# Side-chain changes in a minibinder against a cyanobacterial PIN domain

The target is a PIN domain-containing protein from Cyanophyceae.

Target sequence: MNLKKIILDTNILISAILNPDGTARKTLEKAYGQFTIVQSEETYQELKTRIYKPKFDKYISNAEREDFLTAMQNNSLFIQTISKISDCRDMEDNKFLELAKDAQAICLITGDKDLLTLKSLNQYQNLIITAREFMELY

Starting binder sequence: MDASVVIFELRQFLRYGRLSDFVQRIIREMQAELGIPAEGKDPREAAREILEALRRRGYKVKSIPQ

A model of the two together, with the target as the first chain:
């Protein structure tokens, strides 16, 4: 049985490990059991770079960062993206749209305002959702 | 659930002591999968036993917090 594919953006993933009672955490827990999390090399490298920023040092040890990165690497389906999308005003976010298209993900879960503003476009209205919307819809 | 998720979650539980419903589900499922008796064990003992069993099976399990 093929589980539906979803994308959790970088900040959702980091929020999930920082806030154990938060909606992002509940989203990740549901994803592990009921969905296929997808990644591209580009999105995985963004997670790796961002989780090592010094502002997280007092919350997350290096060992915890490595354990989480290993968990995401082994529990994600990696898709080689070929599409080029420039719809997001923050160019660094277009990799998530490319992944969503090439993986045929049912949703991209994010709190990013630049991504969320794209919901006014018909093709993104139900694709780009918040963690709260994900928990309500699925 | 991939073993690396189990390892991450149980190490977090042992490190911080937070016994969530998710952690409890992991413990029950892994005890069943690995054939580990559940009766009479506190959750910290169960988590350590699971991590040790995974290490014996060749998974890379770093230090096991007390």

All structures and binding effects described here are computed predictions, and none is an experimental finding.

Design 1. The starting binder, our first working design, receives F8->L/K62->R. F8, in its first helix, packs against target D67 and F68, while K62, in a loop, forms a salt bridge with D67. This variant's interface with the target is predicted to bind far worse. No reliable pose emerges, so new contacts cannot be read. Lost aromatic packing may contribute, but the effects cannot be separated, and both changes are dropped.

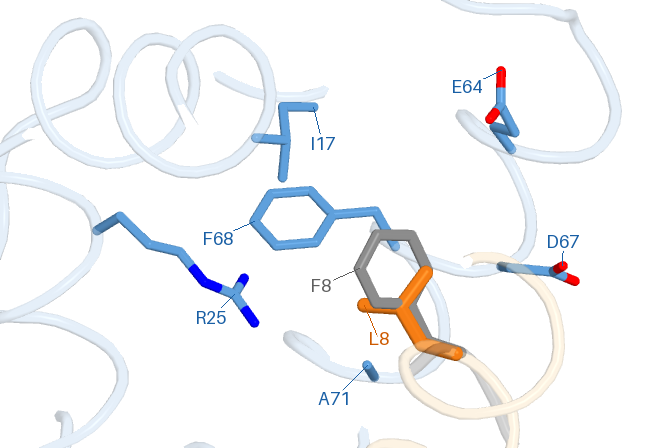
F8->L laid onto the earlier pose near target D67 and F68, with the old side chain gray, the new one orange and target residues blue. Each close-up shows one of several predicted models, with close polar atoms joined by dashes; only those that persist from model to model count as bonds in the text.

Design 2. V6->A/Y16->H alters two positions in the first helix. V6 has no steady target contact, while Y16 packs against and hydrogen-bonds to target E64. The pair is predicted to favor complex formation. A6 stays out of contact, and H16 keeps the hydrogen bond without the packing. Binder D2 gains a hydrogen bond to target N75, and binder R11 packs against D67. A subtly better seating of the helix may be responsible, though neither change can be credited alone. Both enter the working design.

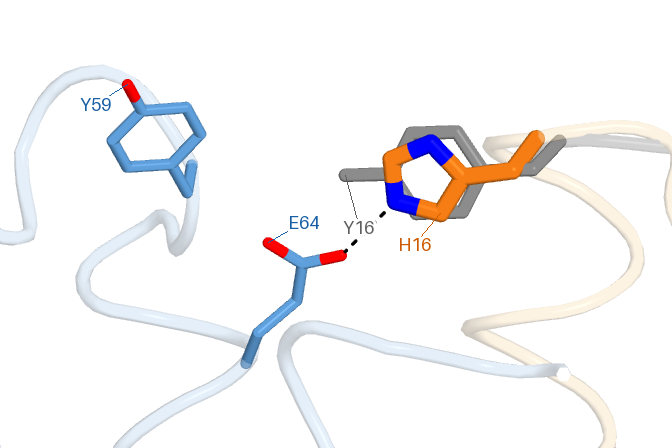
Y16->H beside target Y59 and E64.

Design 3. E9->Q replaces a first-helix glutamate that forms a salt bridge with target R25. Once it is made, the modelled interaction with the target is weakened. Q9 hydrogen-bonds to R25, as does binder Q12, and binder S4 packs against target A71. The similarly sized amide probably gives up the charge attraction without offering enough in return. E9 stays.

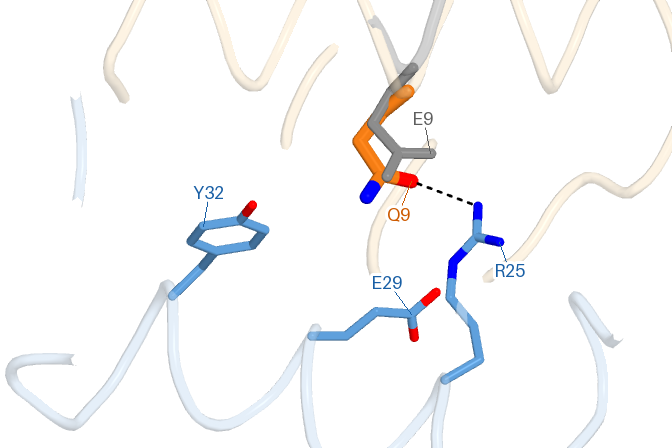
E9->Q with target R25, E29 and Y32.

Design 4. V5->E changes a first-helix valine that packs against target Y32 and N75. Relative to the working design, the variant sharply reduces predicted binding. The model cannot place the binder with confidence. A carboxylate is costly to strip of water and probably suits the spot beside the tyrosine ring poorly. The change is discarded.

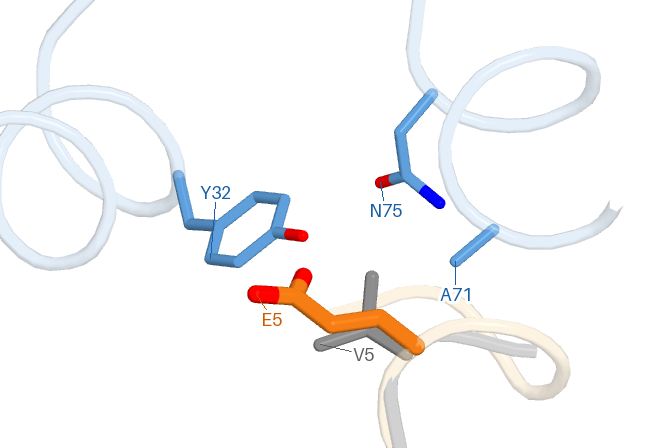
V5->E laid onto the earlier pose near target Y32, A71 and N75.

Design 5. I7->M modifies the first helix where isoleucine only grazes target D67. The binder's predicted affinity holds about steady. Methionine also just brushes D67, and nearby packing shifts: binder F8, for example, gains target E64, while V5 loses N75. The position seems peripheral enough to accept either nonpolar side chain. The working design keeps I7.

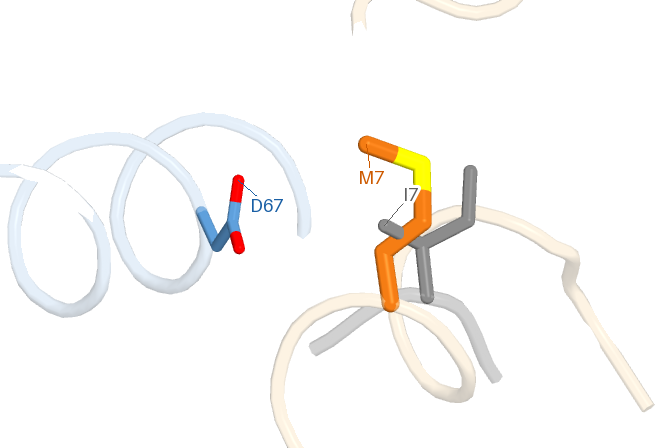
I7->M next to target D67.

Design 6. V5->I changes the valine resting against target Y32 and N75. With it in place, the binder is predicted to bind far better. I5 has the same partners, while binder S4, I7 and F8 gain packing against target A71, D67 and E64, respectively, and R11 loses its packing on D67. Isoleucine keeps valine's branched, nonpolar character and adds a carbon, which probably fills the site more fully and settles the helix. I5 is carried forward.

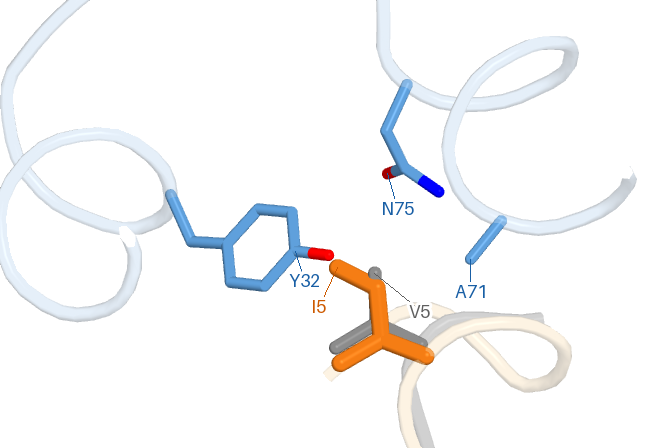
V5->I with target Y32, A71 and N75.

Design 7. V61->I alters a binder loop residue with no steady target contact. The variant's interface is predicted to bind essentially no differently. I61 also stays clear of the target, although neighboring K62 loses a salt bridge to target E66. An extra carbon presumably does little where it has no target surface to cover. V61 is retained.

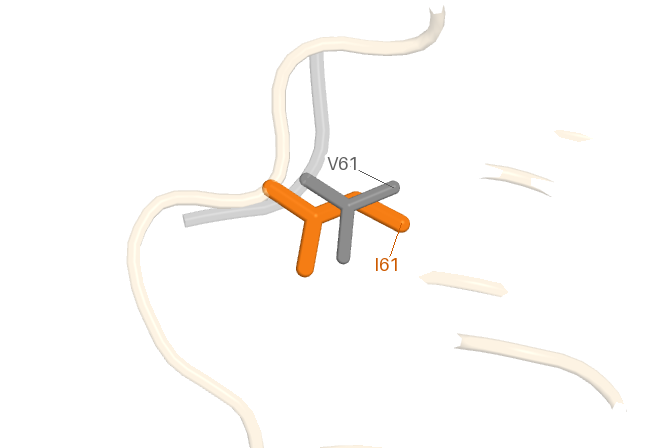
V61->I, with no target residue close enough to be drawn.

Design 8. E9->Y/R15->H replaces two charged residues of the first helix. E9 pairs with target R25, and R15 packs against and forms a salt bridge with target E64. The combination is predicted to strongly disfavor complex formation. Y9 packs against target R25, E29 and Y32, but H15 makes no lasting contact. Binder F8 and R11 lose packing on E64, and binder F22 loses it on Y32. A weakened hold around E64 could explain the result, though the tyrosine may share the blame. Neither change is kept.

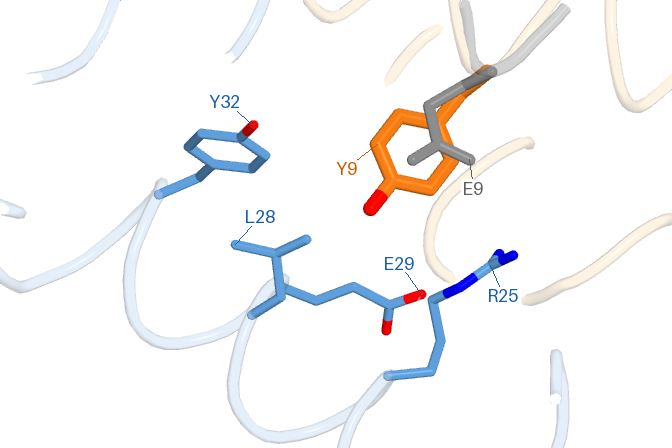
E9->Y with target R25, L28, E29 and Y32.

Design 9. E9->K reverses the charge of the binder residue paired with target R25. Once it is made, the predicted interaction is severely undermined. No dependable binding pose is found. Lysine would set a positive charge beside the arginine, probably turning attraction into repulsion. The working design is unchanged.

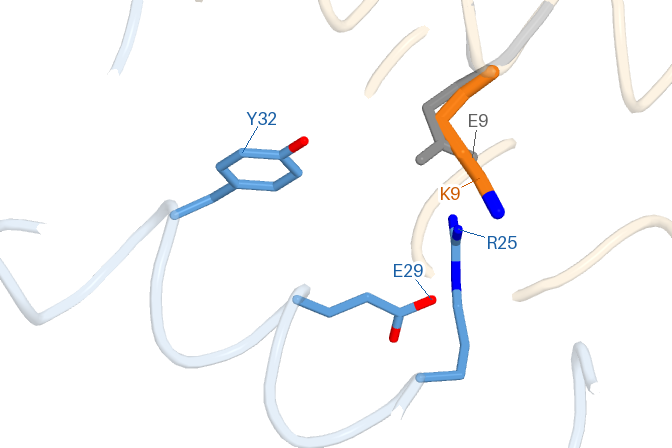
E9->K laid onto the earlier pose near target R25, E29 and Y32.

Design 10. F8->I/R11->Q changes residues one turn apart in the first helix. F8 packs against target I17, E64, D67 and F68, while R11 packs against A63 and E64 and forms a salt bridge with D67. The variant greatly reduces predicted binding relative to the working design. Its placement is too uncertain to assign contacts. Losing a broad ring and a charge pair together plausibly loosens the middle of the helix, but their shares are unknown. Both changes are set aside.

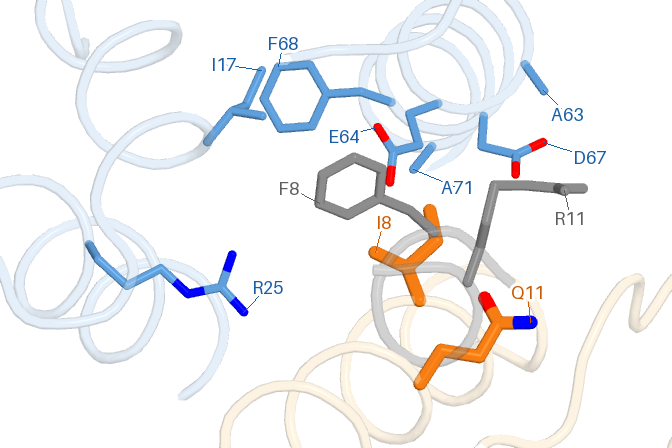
F8->I/R11->Q with target I17, A63, E64, D67 and F68.

Design 11. F22->L modifies the binder's second helix, where phenylalanine packs against target E29 and Y32. Predicted affinity falls steeply. L22 touches the same residues, so the contacts alone do not explain the loss. A flat aromatic ring may fit against Y32 more closely than leucine can. F22 stays.

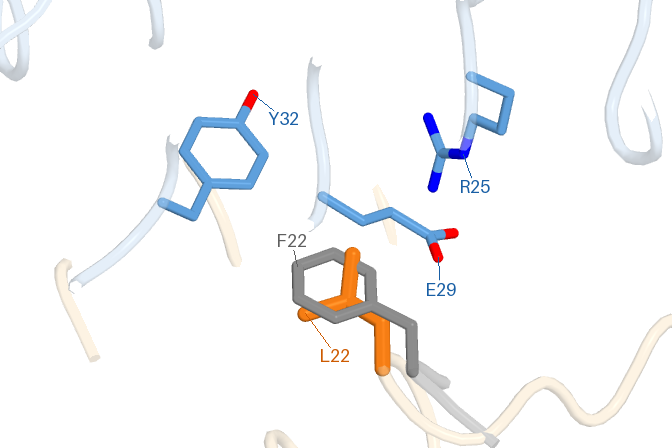
F22->L with target R25, E29 and Y32.

Design 12. D2->Y changes a loop residue near the binder's N-terminus that packs against and hydrogen-bonds to target N75. With tyrosine in place, the binder is expected to bind far worse. Y2 merely skims target G33. Binder S4 loses its hydrogen bond to target N74 and its packing on A71, and binder I7 loses its packing on D67. The bulky ring probably cannot stand in for the short polar anchor, unsettling the start of the helix. The change is dropped.

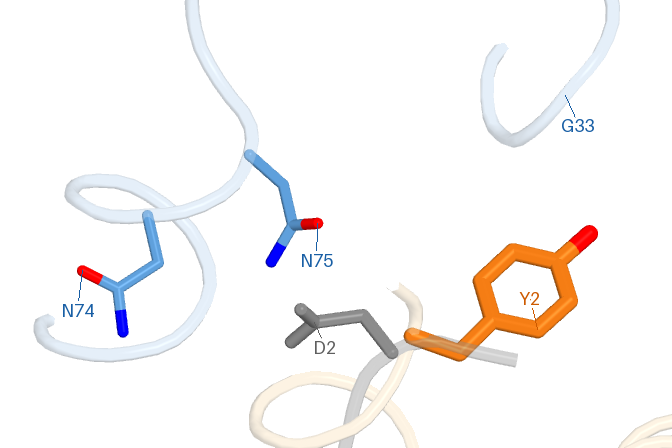
D2->Y with target G33, N74 and N75.

Design 13. E9->F replaces the binder glutamate that forms the salt bridge with target R25. This variant's interface is predicted to bind better. F9 packs against R25, L28, E29 and Y32 along a target helix. Binder Q12 gains a hydrogen bond to R25, and binder H16 and R18 gain packing on target P20 and D21, although F8 loses E64. Covering this helix face probably more than repays the lost salt bridge, which glutamine could not do. The similar tyrosine in design 8 may have been hindered by its hydroxyl or by the accompanying R15->H. F9 joins the working design.

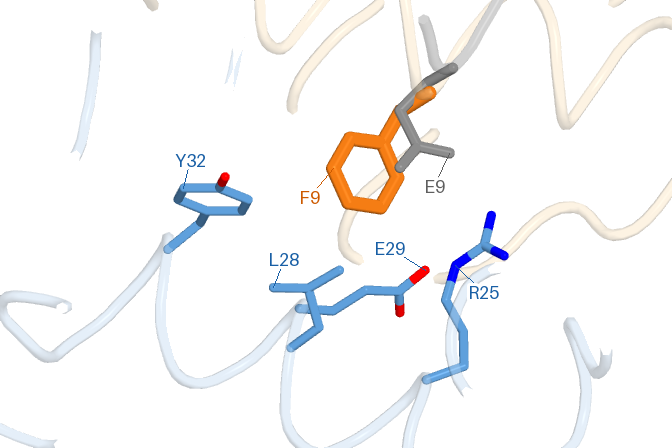
E9->F with target R25, L28, E29 and Y32.

Design 14. R15->F changes a first-helix arginine that packs against target E64, forms a salt bridge with it and hydrogen-bonds to the backbone of target Y59. The change is predicted to disfavor complex formation. F15, like H15 earlier, finds no stable contact. Binder H16 trades packing on target P20 for a hydrogen bond to E64. This polar site probably needs arginine's reach, charge and hydrogen-bond donors. R15 is retained.

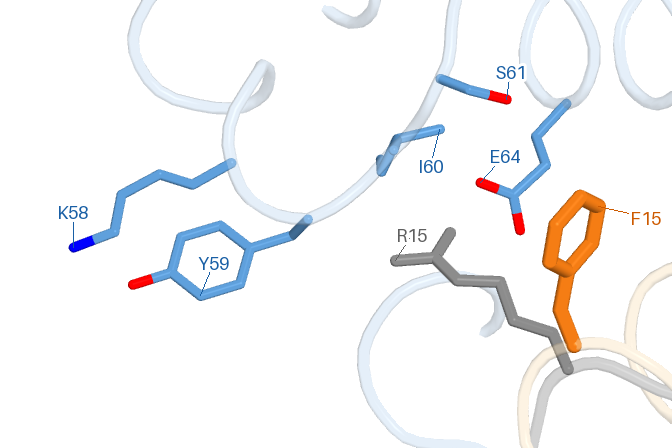
R15->F near target Y59 and E64.

Design 15. R18->K alters a binder loop residue that packs against target P20 and D21 and forms a salt bridge with D21. Once it is made, the modelled interaction is about as strong as in the working design. K18 reproduces those contacts, suggesting that either long, positive side chain will serve. With no clear gain, R18 stays.

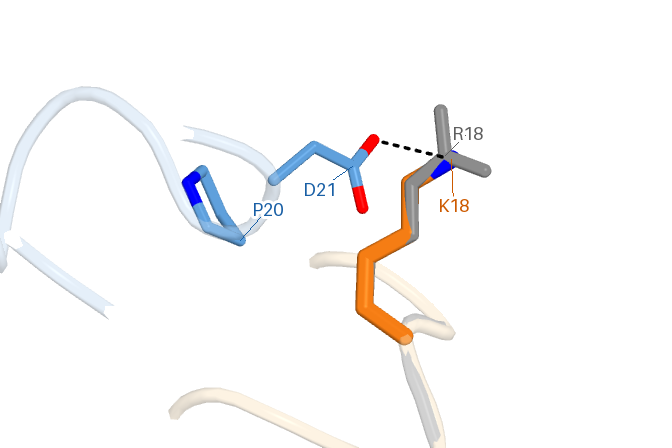
R18->K with target P20 and D21.

Design 16. F8->L, now on its own, replaces the first-helix ring that packs against target I17, D67 and F68. Relative to the working design, it reduces predicted binding. L8 keeps these partners and adds A71. Nearby contacts rearrange, with binder Q12 losing its hydrogen bond to target E64 and gaining one to the I17 backbone. Leucine probably fills the site beside F68 less well than a ring does, consistent with designs 1 and 10, which also lack F8. The change is not kept.

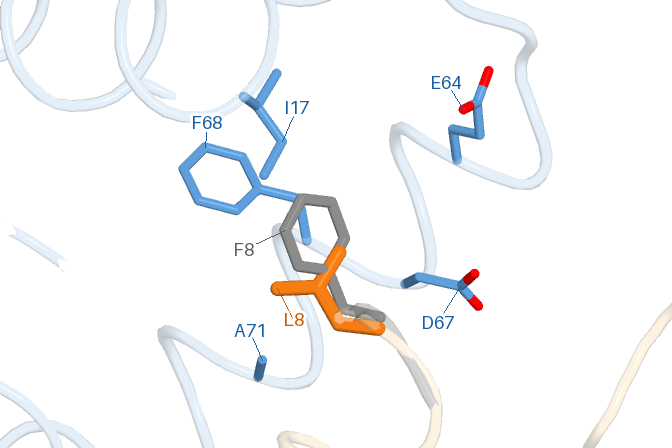
F8->L with target I17, E64, D67, F68 and A71.

The best design overall is design 13, which carries V5->I/V6->A/E9->F/Y16->H. It is predicted to bind far better than the starting binder, and its interface is modelled with confidence.

Final binder sequence: MDASIAIFFLRQFLRHGRLSDFVQRIIREMQAELGIPAEGKDPREAAREILEALRRRGYKVKSIPQ

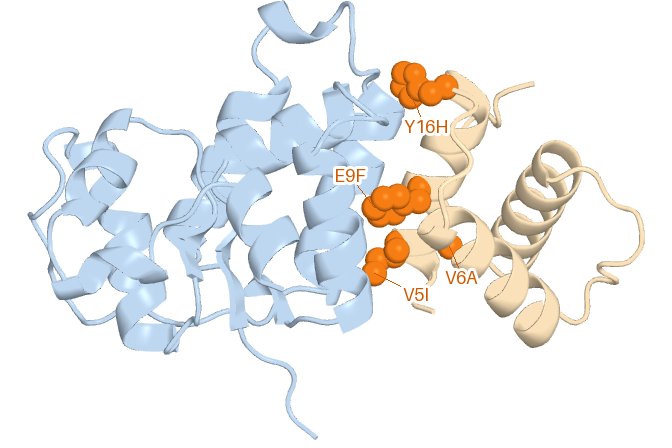
The whole final complex, with the target pale blue, the binder pale orange and side chains that differ from the start as orange spheres.

Against this target, the predictions favor a nonpolar core of close-fitting side chains. Binder position 5 does best with isoleucine against target Y32 and N75. Phenylalanine is preferred at position 8 against target I17 and F68, at position 9 across R25, L28, E29 and Y32, and at position 22 against E29 and Y32.

Around that core, the predictions favor polar anchors: binder D2 at target N75 and binder R15 at target E64 and the Y59 backbone. Binder R11 pairs with target D67, though it is never changed alone, and either arginine or lysine at position 18 pairs with D21. Conservative changes at positions 7 and 61 make little difference. The changes to avoid are a negative charge at 5, lysine or glutamine at 9, leucine in place of the rings at 8 and 22, and aromatic residues in place of the anchors at 2 and 15.